Minibinder variants against Akkermansia holo-[acyl-carrier-protein] synthase

The target was holo-[acyl-carrier-protein] synthase from Akkermansia.

Target sequence: MSRIAGLGMDLADMERVRQALRKNGEAFALRICTPDEWAYCRKHADPVPHLAARFAAKEAVAKALGTGIGAKCAFTDVEVVRGDAGVPSILLHGAAGVTARELGITGWFLTMTHSRLSAAATVIALAQ

Starting binder: DKEDEENLKEMKKIVKLLKNGELEEFKDRFSKLILRLLQKHGLEKFQKFIEAFFAIMSGGVDEEKMIKLLKDLLNS

The two are predicted to dock like this:
């Protein structure tokens, strides 16, 4: 039986993300996203809402782990992936993967959205 | 019940914070509220609630719809 091991929620300011992307270009995006995530974002006419949603999702994961973004959970340690049905989910790499295993986390639920001003994400960490 | 009324009052405060752009206090209060809702109502009902809340949020902050959504969860 799965139990709730953690919950995280975050918002990202759309205009701040747009300004950062304009100022620093692809280098900014690749500090936040894996190459596959950035490729997905760039498919859209405006990639900013999708980039901002991933920023929020990664912050939310770090909160659910209890670490924040840092040595135990880097931005690119957290990857938003899409399954066959297009449903987004979380794949952890590196230090974030180690942290999740230490906490007994075996799965994730992810919800993302964006509005005109912000993007939001909520994650639930599940354990056995 | 009394806890349900307290959660509705808290949601009204939370929606005002979101409307005013007070995002740090919004995140703190909303995170605590949704954790209580998840624990009380279980994963399936919570998933429906949070997905609907985010859908409303994407169209702009609509207090009436957000409050109704919580009421629907509490009555389910």
């Amino acid at each position: 039986m799965s139990r709730i091991a953690g919950l995280g929620m975050d918002l990202a300011d759309m205009e701040r993300v747009r300004q950062a992307l304009r100022k620093n270009g692809e280098a900014f995006a690749l500090r936040i996203c894996t190459p596959d995530e950035w490729a997905y974002c760039r498919k859209h006419a405006d990639p900013v809402p999708h980039l901002a949603a991933r920023f929020a999702a990664k912050e939310a994961v770090a909160k659910a782990l209890g670490t924040g973004i840092g040595a135990k959970c880097a931005f690119t340690d957290v990857e938003v992936v899409r399954g066959d049905a297009g449903v987004p989910s979380i794949l952890l790499h590196g230090a974030a993967g180690v942290t999740a295993r230490e906490l007994g986390i075996t799965g994730w639920f992810l919800t993302m959205t964006h509005s005109r001003l912000s993007a939001a994400a909520t994650v639930i960490a599940l354990a056995q | 019940d009394k806890e349900d009324e307290e959660n509705l009052k808290e949601m009204k405060k939370i929606v005002k914070l979101l409307k005013n752009g007070e995002l740090e206090e919004f995140k703190d209060r909303f995170s605590k509220l949704i954790l209580r809702l998840l624990q009380k109502h279980g994963l399936e009902k919570f998933q429906k609630f949070i997905e609907a809340f985010f859908a409303i949020m994407s169209g702009g902050v609509d207090e009436e719809k957000m409050i109704k959504l919580l009421k629907d969860l509490l009555n389910s």

All structures here were modeled, so every effect on binding is a prediction rather than a measurement.

The first round paired K27M in binder helix 2 with I50Y in helix 3, and the variant was predicted to bind worse than the start. K27 had lain against target M9, D10 and L11, forming a salt bridge with D10, while I50 touched target T122. The mutant could not be placed reliably. Either the lost charge pair or the bulky tyrosine might have been responsible, and the start remained the baseline.

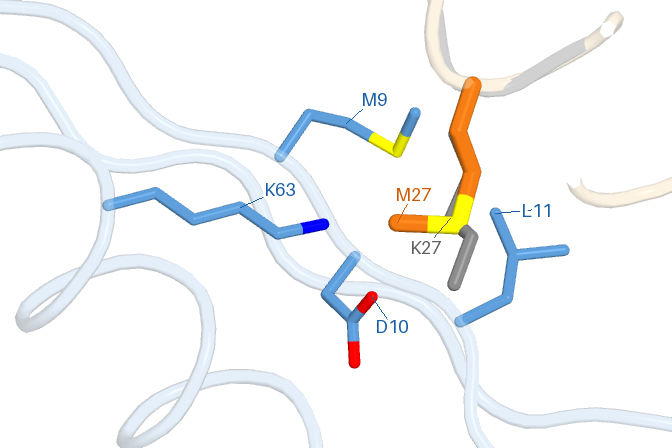
K27M overlaid on the earlier pose near target M9, D10, L11 and K63, with the old side chain gray, the new one orange and target residues blue. These views use one predicted model apiece and draw its polar contacts as dashes; some don't hold up in repeat predictions, and the text doesn't count them.

Next came I34Q in helix 2, which was predicted to bind far more tightly. Isoleucine had touched only target L7; glutamine kept that contact and also hydrogen-bonded to target T122, although binder K27 slipped off target M9. The longer side chain probably helped by bringing an amide to the threonine hydroxyl. This became the baseline.

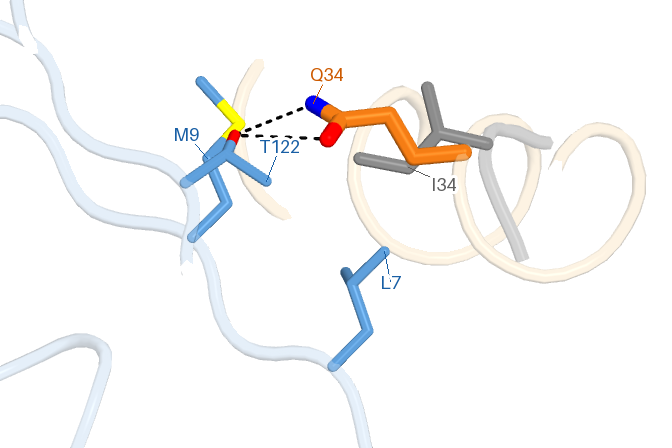
I34Q with target L7, M9 and T122.

F46D, in helix 3, was far inferior by the score. The ring had covered target L7 and I124, and with aspartate no dependable binding mode emerged. A short, charged side chain was presumably a poor partner for two hydrophobic strand residues.

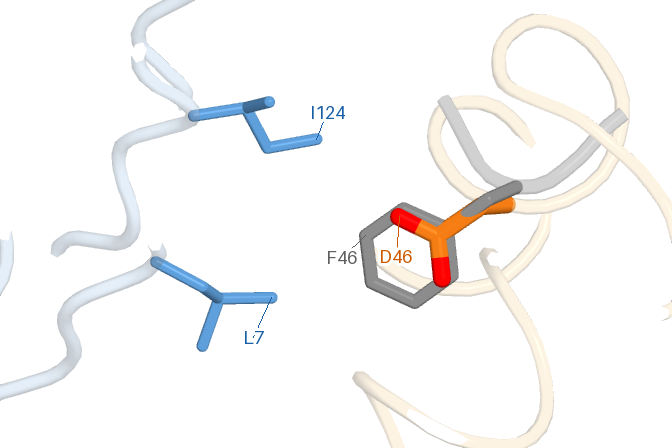
F46D with target L7 and I124.

In round four, E51S in helix 3 left the prediction essentially unchanged and was not kept. Glutamate and serine each only grazed target T111, suggesting that the charge contributed little.

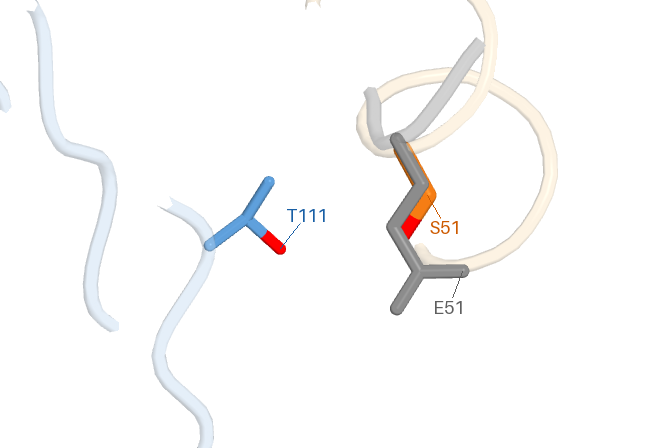
E51S beside target T111.

With L43K in helix 3, the design was predicted to bind far more weakly. Leucine had rested on target L126, whereas the lysine variant had no trustworthy placement. The likely cost was putting a charge against a nonpolar surface.

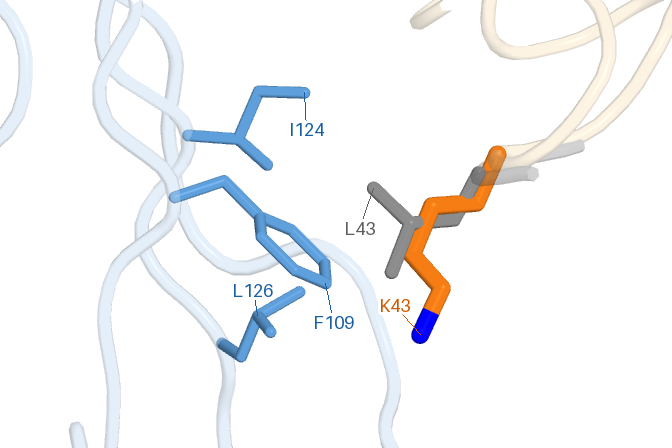
L43K with target F109, I124 and L126.

The helix 2 mutation L35A came out about level with the baseline and was not adopted. Both side chains merely brushed target L7. Binder Q34 and F46 also lost their packing against that residue, apparently at little cost.

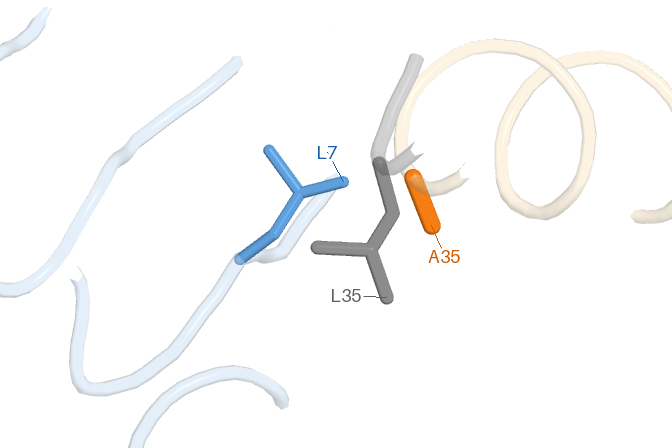
L35A beside target L7.

Round seven tried F46Y, which was predicted to bind worse. Tyrosine held on to target I124 but lost L7, while binder F54 picked up target M9. Since the L7 contact had been expendable in the previous round, the trouble may instead have been the added hydroxyl in a hydrophobic spot.

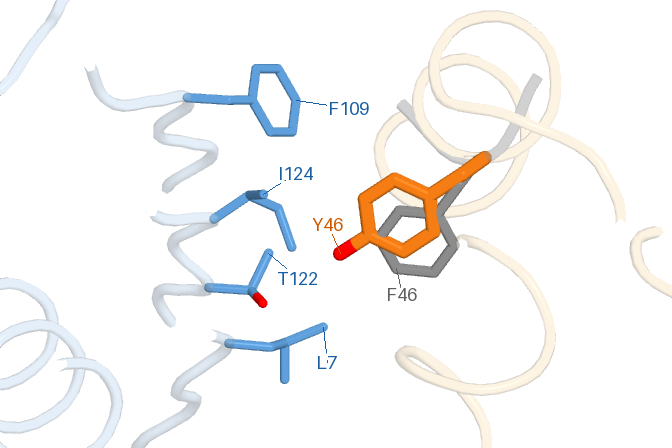
F46Y with target L7, F109, T122 and I124.

F30V in helix 2 proved far inferior by the score. Valine still touched target M9, as phenylalanine had, but other contacts shifted. Binder K27 regained M9, binder F26 lost it, and binder F54 lost both its packing on target M112 and a backbone hydrogen bond to target T113. Such scattered changes suggested that the large ring helped hold the binder's helices in position.

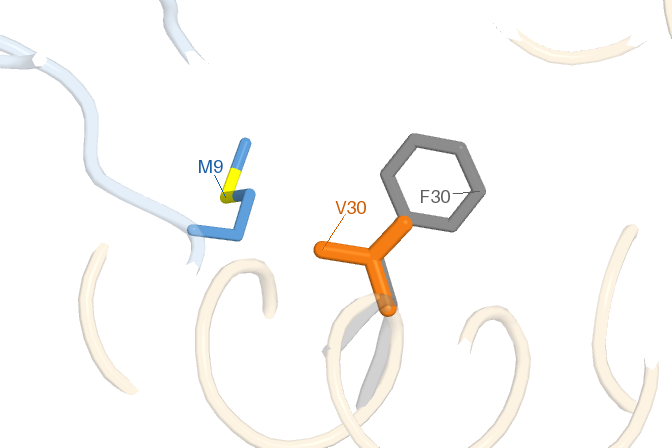
F30V beside target M9.

Round nine combined Q34I and I50H, and the pair was predicted to bind much worse. In the baseline, Q34 hydrogen-bonded to target T122 and I50 lay on target T111 and T122; the mutant gave no reliable complex to compare. Reversing the earlier glutamine mutation could have explained much of the drop, so the histidine's share remained unknown.

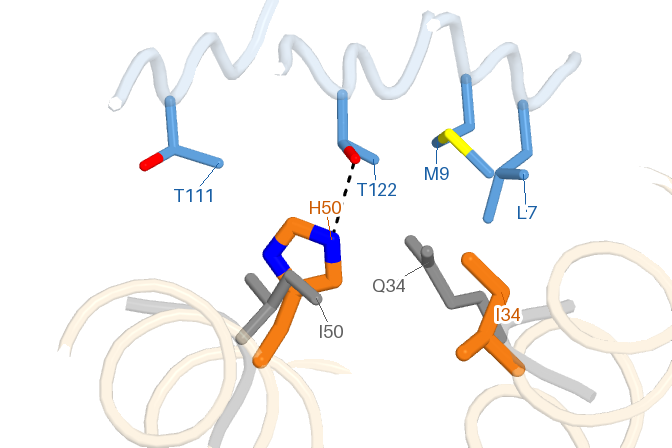
Q34I and I50H with target L7, M9, T111 and T122.

F54Y and M57F, made together in helix 3, were predicted to bind more tightly. Y54 kept the ring's contacts with target T111, T113, A120, A121 and T122, gave up M112 and the backbone hydrogen bond to T113, and formed a hydrogen bond to T122. Where M57 had reached only target A120, F57 also spread over L11, T113, S115 and S118. Meanwhile binder K27 replaced F30 against target M9. The new hydrogen bond, the wider coverage or both may have helped, and both mutations entered the baseline.

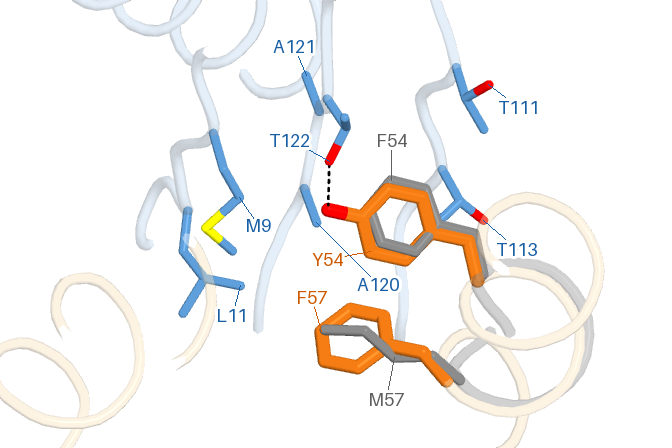
F54Y and M57F with target L11, T111, T113, A120 and T122.

The next pair, L43V and Y54N, was far inferior by the score. Position 43 traded target I124 and L126 for I4. N54 hydrogen-bonded to target T111 and still touched T113, but left A120 through T122, and binder F57 lost target L11 and A120. One new hydrogen bond seemingly could not repay the packing lost with two smaller side chains, though their effects were not separated.

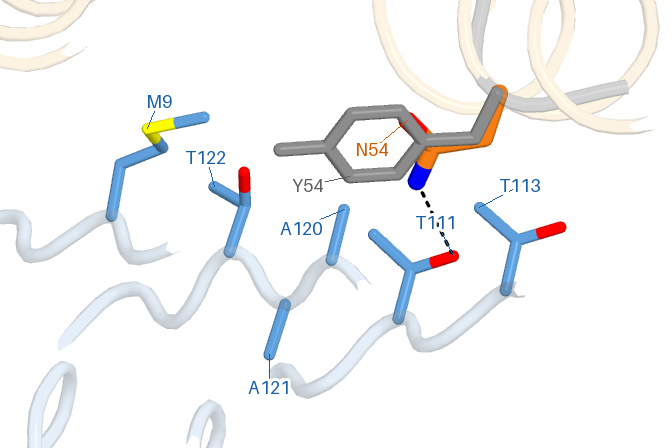
Y54N with target T111, T113, A120, A121 and T122.

In round twelve, I50R was predicted to bind much more weakly. Isoleucine had touched just target T122, while arginine lay across T111, T122 and I124 and hydrogen-bonded to T111 and the T122 backbone. However, binder Q34 lost its hydrogen bond to T122, and binder L43 came off target L126. Burying a large charged group and disturbing its neighbors probably outweighed the added contacts.

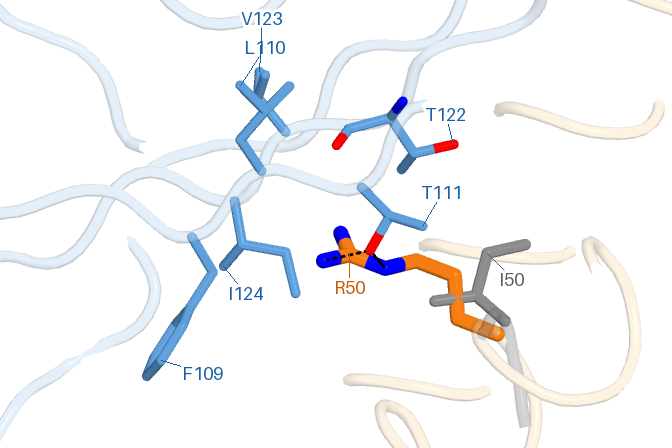
I50R with target F109, T111, T122 and I124.

L23F in helix 2 made no appreciable difference to the prediction, so the baseline stood. Both residues leaned on target L11, and the larger ring found no additional partner.

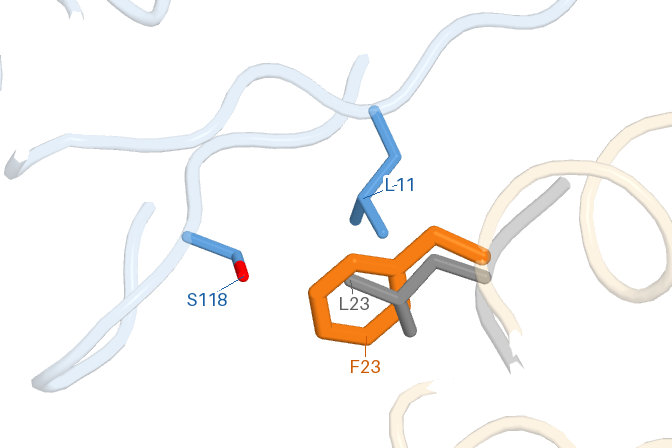
L23F with target L11 and S118.

The variant carrying E51H and Y54R was predicted to bind far worse. Position 51 went from grazing target T111 to resting on F109. R54 touched target M112 and T113, with a backbone hydrogen bond to the latter, but abandoned T111 and A120 through T122, including the T122 hydrogen bond. Binder F57 exchanged target L11 for H114. As in round eleven, losing the aromatic ring was a plausible cause, but it was not tested alone.

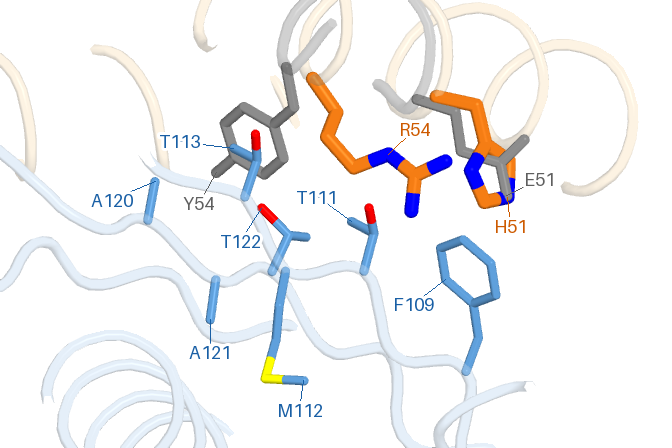
E51H and Y54R with target F109, T111, M112, T113 and T122.

Round fifteen brought L23N, which was superior by the score and became the baseline. Asparagine sat against target L11 just as leucine had, so the contacts did not explain the gain.

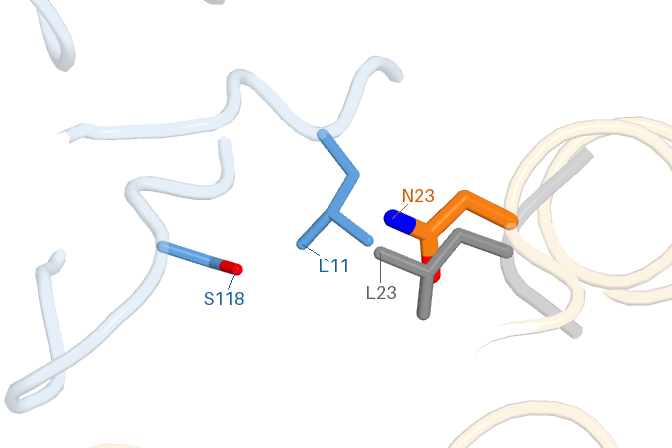
L23N with target L11 and S118.

F57Y was predicted to bind about as well as the baseline and was not retained. Tyrosine stayed on target loop residue S115 and added a backbone hydrogen bond there, while releasing target L11, T113, S118 and A120. Either the bond offset the lost packing, or that packing mattered less than its extent implied.

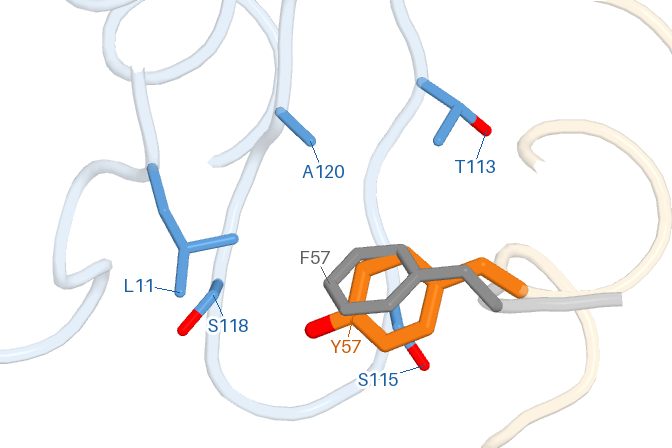
F57Y with target L11, T113, S115, S118 and A120.

Q34L together with F57M was also roughly even by the score, leaving the baseline in place. L34 kept target L7 and gained M9 but lacked the hydrogen bond to T122, and M57 reached only target A120. Elsewhere, binder F30, F46 and Y54 gained target M9, T122 and M112, respectively. This repacking may have compensated, and it suggested that neither the glutamine's hydrogen bond nor the ring at 57 was indispensable.

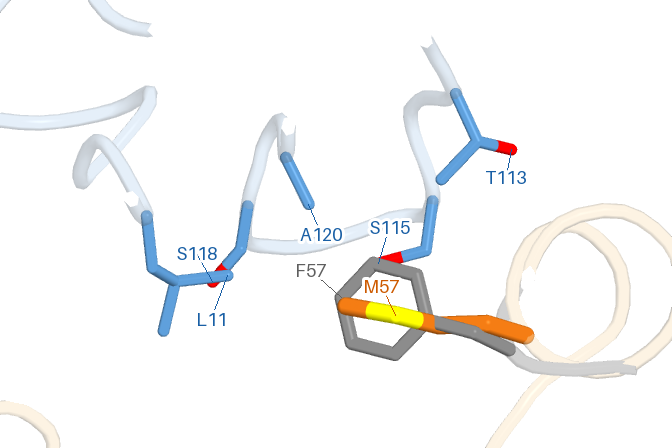
F57M with target L11, T113, S115, S118 and A120.

Round eighteen joined L38N in helix 2 with E51D in helix 3, and the result was predicted to bind far more weakly. L38 had bridged target I4 and I124, whereas asparagine kept only I4. Position 51 switched from packing against target T111 to hydrogen-bonding with it, and binder F30 regained target M9. Because position 51 had tolerated serine, a polar amide at 38 facing hydrophobic residues seemed the likelier cause, though the pair left that unproven.

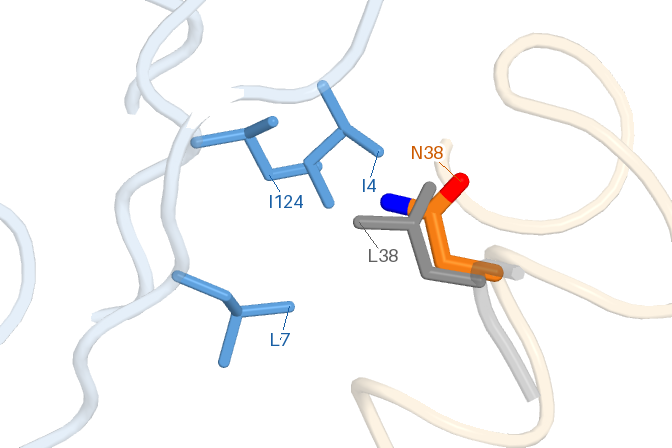
L38N with target I4, L7 and I124.

The best design overall was the baseline from round fifteen, carrying L23N, I34Q, F54Y and M57F. It was predicted to bind far better than the start, and its interface was modeled with confidence.

Final binder: DKEDEENLKEMKKIVKLLKNGENEEFKDRFSKLQLRLLQKHGLEKFQKFIEAFYAIFSGGVDEEKMIKLLKDLLNS

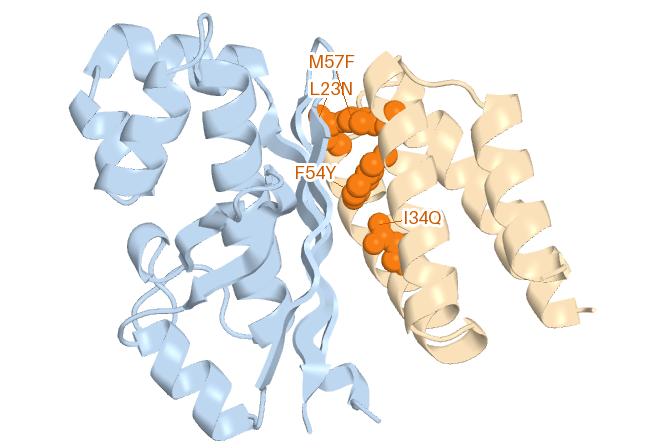
The final complex, with the target pale blue, the binder pale orange and the side chains that differ from the start as orange spheres.

Taken together, the predictions favored two helices laid across the target's strands, with hydrophobic binder residues L38, L43 and F46 covering the patch formed by target I4, L7, F109, I124 and L126. Toward the threonine-rich surface of target T111, T113 and T122, they favored a compact nonpolar residue at binder position 50, an aromatic ring at 54, and glutamine over isoleucine at 34. In the best design, both Q34 and Y54 offered neutral hydrogen-bonding groups to target T122. The predictions also supported keeping the large ring of binder F30 and, less certainly, the salt bridge from binder K27 to target D10.

Binder positions 35 and 57 appeared more forgiving, 51 accepted serine, and 23 did best with asparagine. The changes to avoid, by these predictions, were charges at 43, 46 or 50, a hydroxyl on the ring at 46 and a smaller side chain at 30. Paired mutations also cautioned against a polar residue at 38 or removing the ring at 54. Extra hydrogen bonds did not improve predicted binding when they came with a buried charge or substantial lost packing.